Sequence changes at the interface of a nanobody and a DksA/TraR-type zinc finger protein

The target is a DksA/TraR C4-type zinc finger domain-containing protein from a Streptosporangiales bacterium. The site is mostly helical and mixes hydrophobic side chains with charged and polar ones. The binder is a 125-residue nanobody, numbered sequentially rather than by an antibody scheme. All structures, and the effect of every swap, are inferred from computational predictions rather than measured.

Target sequence: MSTTQRPLPGTARSRAERLAALLPSLREQLEAQHAFRSEQLTKLDEERARLESAERQQVDAALADAARWALAEIDAALTRLTEGSYGTCDQCAGAIPLERLEVLPHTRYCPTCQQQQLLPET

Starting nanobody: QVQLVESGGGSVQAGGSLRLSCAASGQTFGIEVVGWFRQAPGKEREGVAALPIYVGRTYYADSVKGRFTVSLDNAKNTVYLQMNSLKPEDTALYYCAAFELGYYPGSGARRELYWGQGTQVTVSA

Here is the predicted structure of the unmutated complex.
Amino acid sequence: MSTTQRPLPGTARSRAERLAALLPSLREQLEAQHAFRSEQLTKLDEERARLESAERQQVDAALADAARWALAEIDAALTRLTEGSYGTCDQCAGAIPLERLEVLPHTRYCPTCQQQQLLPET
Amino acid sequence: QVQLVESGGGSVQAGGSLRLSCAASGQTFGIEVVGWFRQAPGKEREGVAALPIYVGRTYYADSVKGRFTVSLDNAKNTVYLQMNSLKPEDTALYYCAAFELGYYPGSGARRELYWGQGTQVTVSA
Repeated sequence: MSTTQRPLPGTARSRAERLAALLPSLREQLEAQHAFRSEQLTKLDEERARLESAERQQVDAALADAARWALAEIDAALTRLTEGSYGTCDQCAGAIPLERLEVLPHTRYCPTCQQQQLLPET
Repeated sequence: QVQLVESGGGSVQAGGSLRLSCAASGQTFGIEVVGWFRQAPGKEREGVAALPIYVGRTYYADSVKGRFTVSLDNAKNTVYLQMNSLKPEDTALYYCAAFELGYYPGSGARRELYWGQGTQVTVSA
């Protein structure tokens, strides 16, 4: 009796197989998030050019920084998708949980290492 | 929904210090910026400080720069405003605000602003 190379019905797929099935939707989400962040930054730059009220000056500058940071992280994640390294924690080399990738497709870190990336001034 | 609760306000003499706290609870995923605002009687609300959660640069109004410091404790979901060298013109109701800006699977774009109820700071001459 030959052994099948595919899982039988009711057998859990490996993480690698589950991740591979998610990659097209994760790329689409990253591309949608990239478009959202590009539009956000354009709008913030237009608002700052119009000399927004003093009330929002600090917040709008902070929001623009957040948008630039997000774009950089999204671009890096798209690169990892293309190069085949997506889904591995940049610090510990462990697997990033799939449920985390589904919510934060741009993340570089598993939850444990993310906590260790604390930004004390942030 | 995010709930913000400020604390740490009170009365001090000019030259004194206070530390305000802003504790966040609820669905804090997606908050990218936290800001401090103040409103003195008869004046419009003004921005005091802003902190992008994931970036190390903070922003301050010119009137408080060098005297106020904002910081974040991620483990407690709490933002602080350390106020030193307080002046009578710092008297105001102080608010924290959290800015949610993101694009989420299934939900699309979210642009939400959450306010605390404020904490009073009074600085006597």

In the starting model, the nanobody's CDR3 loop lies along the target helix bearing Gln33, Phe36 and Arg37, and also reaches Val59 and Leu63. CDR2 covers the target from Gln58 to Trp69, while the framework meets its Glu55. In CDR1, Phe29 rests against target Val103 and Leu104, and Glu32 pairs with target Arg37. Each step modifies the best design so far, called the reference, and is compared with it.

When V55S is introduced into the starting design, predicted binding improves. In CDR2, Val55 lies against target Asp65 and Trp69, whereas serine gives up that packing and hydrogen bonds to Asp65. A hydroxyl suits the neighboring carboxylate, although contacts also change elsewhere, including a new backbone hydrogen bond from binder Gly47 to target Gln58. This variant becomes the reference.

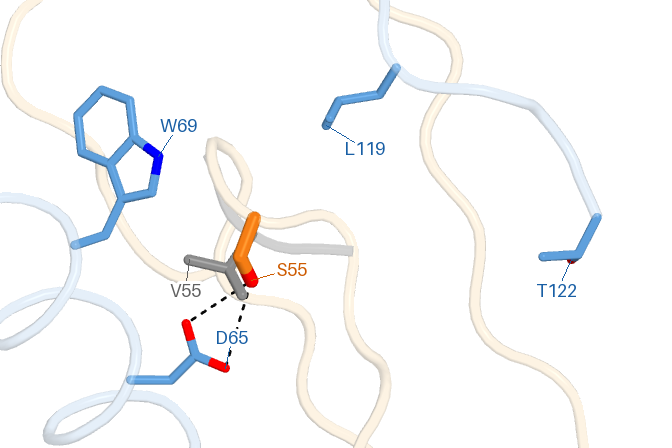
V55S near target Asp65 and Trp69, with the old side chain in gray, the new one in orange and target residues in blue. Each close-up shows one of several predicted models, with close polar atoms joined by dashes; some don't hold up in repeat predictions, and the text doesn't count them.

The A109P variant is predicted to be about as good a binder as the reference. Alanine and proline, both compact and nonpolar, each touch target Phe36 from this CDR3 position, and the ring finds no additional partner. The swap is not kept.

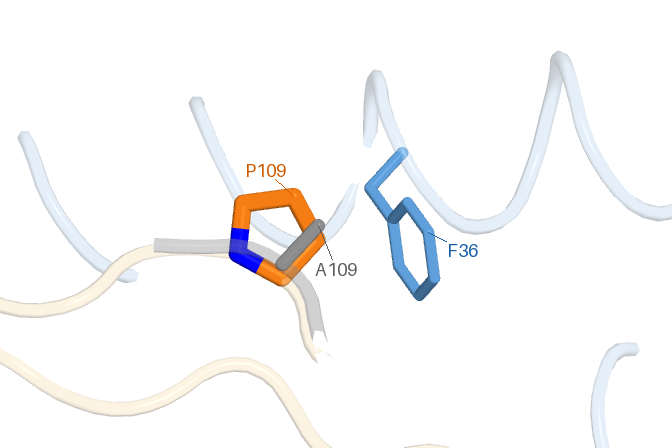
A109P beside target Phe36.

L101F, A109P and R110Y are evaluated together in CDR3, and the prediction is favorable. Binder Phe101 keeps the leucine's contact with target Leu63 and adds Arg37, whose guanidinium group can suit an aromatic face. Binder Pro109 now meets target Ala32 and Gln33 as well as Phe36, and Tyr110 grazes that phenylalanine where arginine had no stable partner. Fuller packing may explain the gain, but this step does not separate the swaps. All three are carried forward.

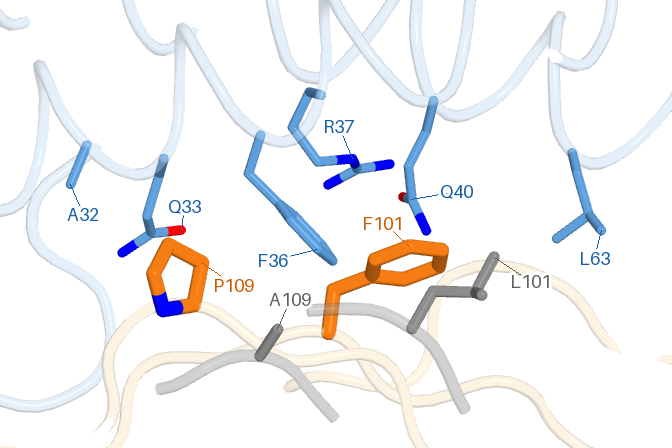
L101F and A109P among target Ala32, Gln33, Phe36, Arg37, Gln40 and Leu63.

With R111Q introduced into the reference, modelled binding holds steady. Arg111 in CDR3 only brushes target Phe36, Gln40 and Leu63, while the shorter, neutral glutamine settles against Phe36 and hydrogen bonds to Gln40. These closer contacts bring no evident benefit, and the reference is unchanged.

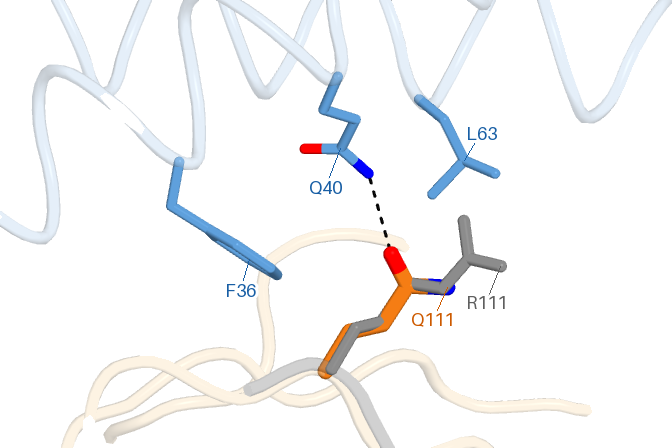
R111Q near target Phe36, Gln40 and Leu63.

The variant carrying F29W, I53W and R57K is predicted to be a worse binder than the reference. The bulkier Trp29 loses the CDR1 contact with target Leu104. In CDR2, Trp53 lacks even the isoleucine's light touch on target Leu118, and Lys57 fails to reproduce the arginine's salt bridge to target Asp65 despite having the same charge. Any of these losses could contribute, and the swaps are dropped.

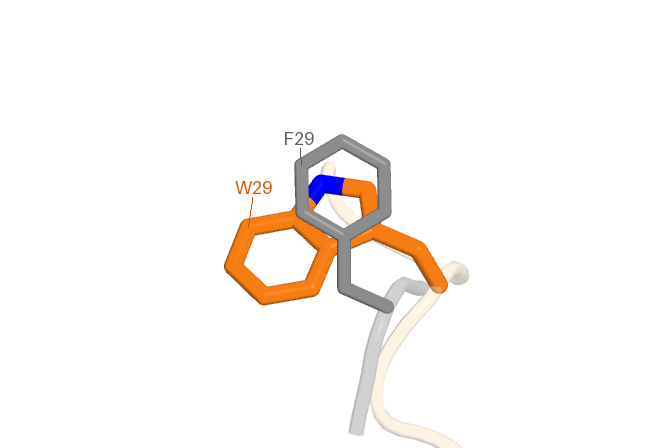
F29W, with the old binder laid onto the new pose and no target residue close enough to draw.

The next step combines E32Q, S55V and R111Q, and the computed effect is favorable. In CDR1, Gln32 replaces the salt bridge to target Arg37 with a hydrogen bond and stays against Trp69. Binder Val55 regains its packing on target Asp65 and Trp69, and binder Gln111 engages target Phe36 and Gln40. Framework Arg45 also gains a salt bridge to target Glu55. Since R111Q alone is neutral and S55V reverses an earlier gain, E32Q or an interplay among the swaps may be responsible. The combination becomes the reference.

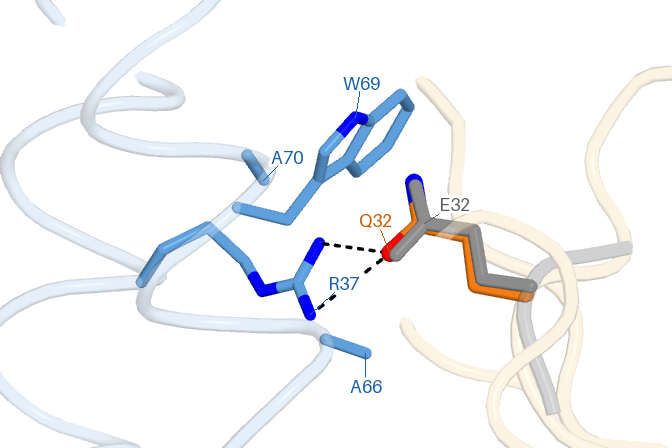
E32Q near target Arg37, Ala66, Trp69 and Ala70.

When F29N, G35K and P109T are introduced, predicted binding declines sharply. The small, polar Asn29 scarcely reaches target Val103 and Leu104, which the phenylalanine covers. Also in CDR1, Lys35 puts a long, charged side chain against target Val59, and framework Phe37 loses its contact there. Binder Thr109 keeps the proline's partners, so the CDR1 swaps seem the likelier causes. None is kept.

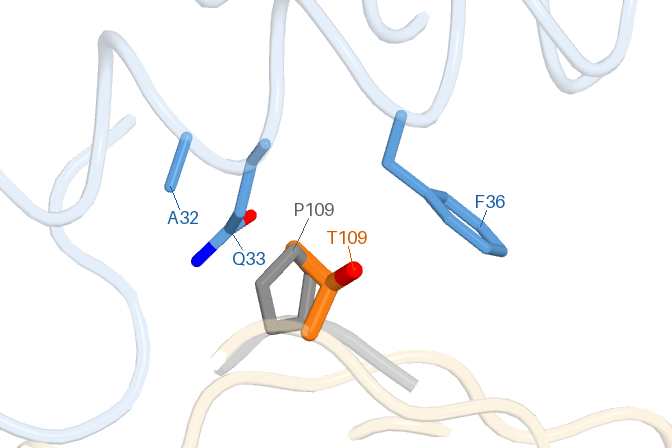
P109T beside target Ala32, Gln33 and Phe36.

The F29Y, F99H and Y103F variant is expected to bind far less well than the reference. Binder Tyr29 retains target Leu104 but not Val103. In CDR3, the more polar His99 retains target Val59 and Leu63 but not Arg56, and Phe103, lacking the hydroxyl, only skims target Gln29 and Gln33, where tyrosine packs. The nanobody also shifts on the target. Keeping a ring at each position is apparently not enough, and the reference stands.

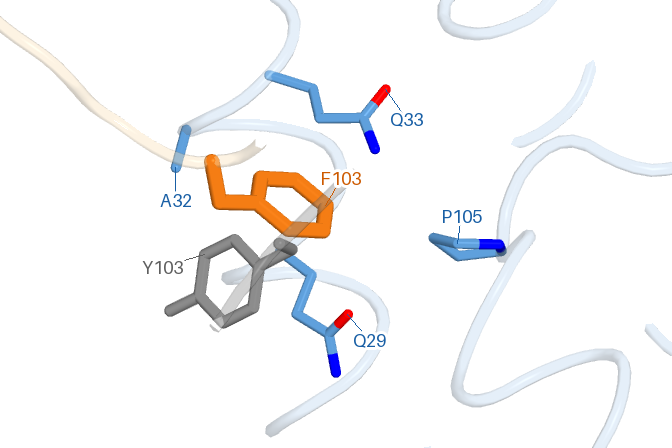
Y103F near target Gln29, Ala32, Gln33 and Pro105.

Q32E, Y54P and V55G are assessed together, and the prediction is unfavorable. Binder Glu32 restores the salt bridge to target Arg37, but Pro54 and Gly55 give up CDR2's packing on target Asp65, Trp69 and Leu118. The salt bridge from binder Arg57 to Asp65 disappears too. Proline and glycine may alter the loop's shape as well as remove contact surface. The set is discarded.

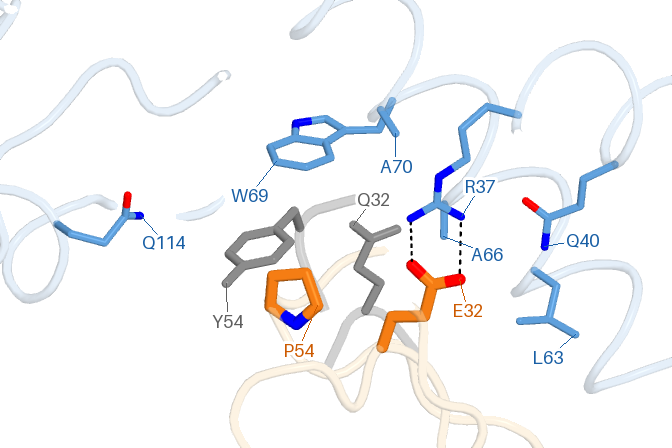
Q32E and Y54P with nearby target residues, including Arg37, Leu63 and Trp69.

When F99D alone enters the reference, computed binding falls steeply. Phe99 in CDR3 spans target Arg56, Val59 and Leu63, whereas aspartate reaches only Leu63. The likely cost is the loss of a broad nonpolar surface, compounded by a carboxylate beside hydrophobic side chains. Phenylalanine stays.

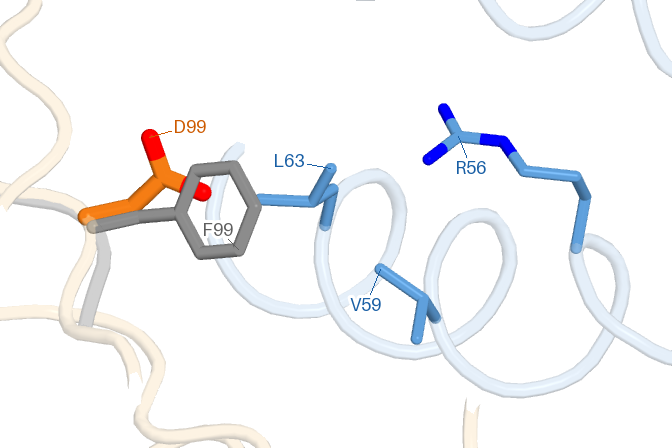
F99D near target Arg56, Val59 and Leu63.

The variant with F29H, F101D and Y110K is modelled as a much poorer binder than the reference. Binder Asp101 forms a salt bridge to target Arg37 and a hydrogen bond to Gln40, but gives up the ring's contacts with target Phe36 and Leu63. Binder His29 keeps only target Val103, and Lys110 in CDR3 has no stable partner. The new polar bonds seem unable to offset the combined loss of packing, and nothing is retained.

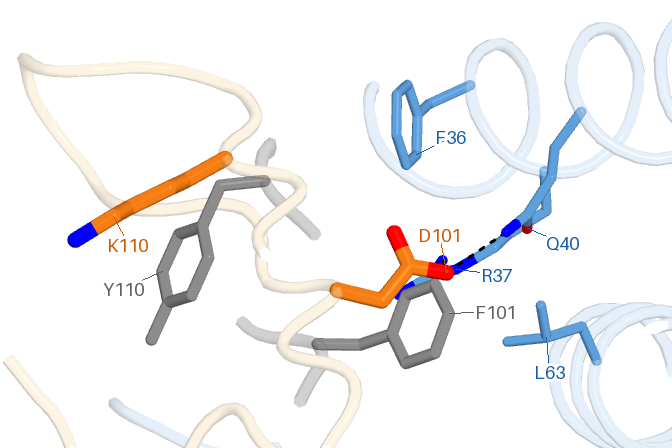
F101D and Y110K with target Phe36, Arg37, Gln40 and Leu63.

A50G, Y54G and V55N are evaluated in CDR2, and the predicted effect is strongly unfavorable. In the reference these positions cover target Gln58, Val59, Asp65, Trp69 and Leu118. The variant cannot be placed reliably on the target, so its contacts are unknown, though the glycines would remove packing surface and could loosen the loop. The swaps are set aside.

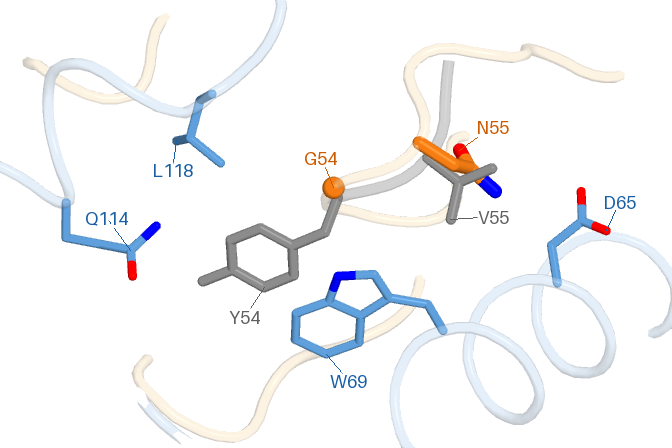
V55N and Y54G, laid onto the earlier design's pose, with target Asp65, Trp69, Gln114 and Leu118.

On introducing Q32R, A50F and F101M, predicted binding drops markedly. The position of the nanobody is again uncertain, so new contacts cannot explain the result. Judging from the reference, binder Arg32 could repel target Arg37, binder Phe50 could crowd target Gln58 and Val59, and methionine would remove the CDR3 ring lying between target Phe36 and Leu63. The reference is kept.

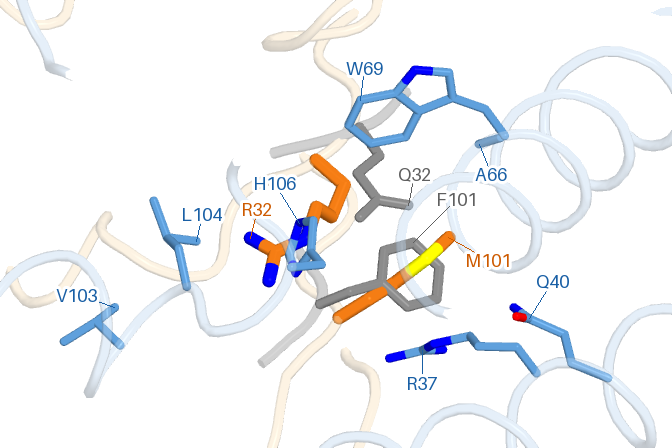
F101M and Q32R with target residues including Arg37, Gln40, Trp69 and Leu104.

The I53V, Y54L and Y103L variant is predicted to be a far worse binder than the reference. Binder Val53, like isoleucine, makes only marginal contact, and Leu54 keeps target Trp69 but loses Leu118. Binder Leu103 leaves target Gln29 and Gln33 and merely grazes Phe36. The pose changes, suggesting that one or both tyrosines help seat the nanobody. These swaps are not adopted.

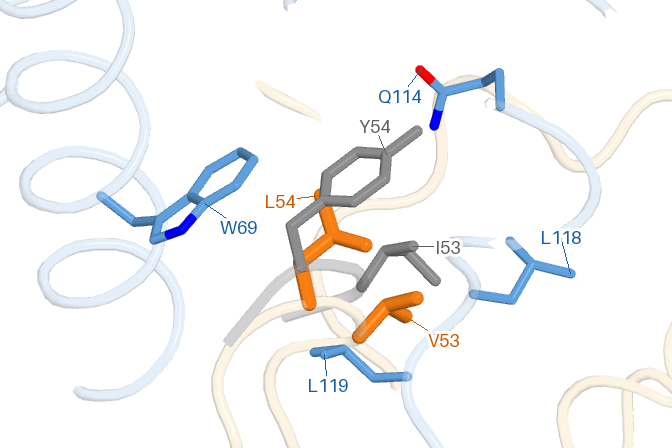
Y54L and I53V near target Trp69, Gln114, Leu118 and Leu119.

Y103E is evaluated by itself, and the prediction is strongly unfavorable. Glutamate loses the tyrosine's contacts with target Gln29 and Gln33, the nanobody shifts, and its Gln32 parts from target Arg37 and Trp69. Variants containing Phe103 or Leu103 also shift, so the ring and hydroxyl together may position CDR3, although only this step isolates the position. Tyrosine remains.

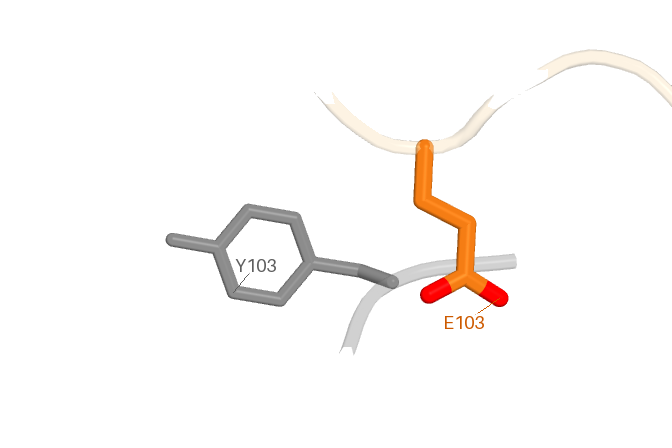
Y103E, with the old binder superimposed on the new pose and no target residue near enough to show.

When P109A is introduced, predicted binding is essentially unchanged. Alanine loses the proline's contact with target Ala32 but keeps Gln33 and Phe36. Together with the neutral A109P step, this suggests that the earlier CDR3 gain owes more to L101F, R110Y or both. The reference keeps proline.

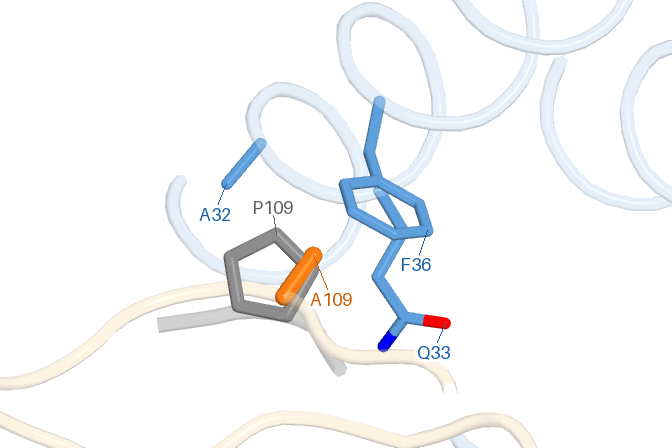
P109A beside target Ala32, Gln33 and Phe36.

The best design overall carries E32Q, L101F, A109P, R110Y and R111Q, with position 55 returned to valine. It is predicted to bind far better than the starting nanobody, and its interface is modelled with confidence.

Final nanobody: QVQLVESGGGSVQAGGSLRLSCAASGQTFGIQVVGWFRQAPGKEREGVAALPIYVGRTYYADSVKGRFTVSLDNAKNTVYLQMNSLKPEDTALYYCAAFEFGYYPGSGPYQELYWGQGTQVTVSA

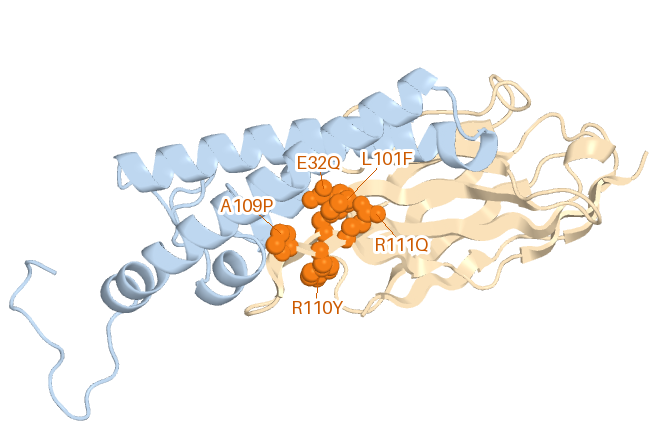
The final complex, with the target in pale blue, the binder in pale orange and side chains that differ from the start as orange spheres.

For this target, the predictions favor a binder that covers the nonpolar patches with aromatic side chains. Single swaps give the clearest support to binder Phe99, over target Val59 and Leu63, and to binder Tyr103, against the more polar target Gln29 and Gln33. Combined swaps support binder Phe101 among target Phe36, Arg37 and Leu63, binder Phe29 on target Val103 and Leu104, and binder Tyr54 on target Trp69 and Leu118. Around these rings, the favored design pairs its Gln32, Arg45, Arg57 and Gln111 with target Arg37, Glu55, Asp65 and Gln40, respectively. Binder position 109 accepts alanine or proline, and position 55 takes serine or valine depending on context.

The predictions argue against acidic residues at binder positions 99 and 103 and, less directly, at 101, even where a salt bridge results. Evidence from combinations also discourages stripping CDR2 of side chains, adding bulk beside target Val59, and assuming that one aromatic residue can stand in for another.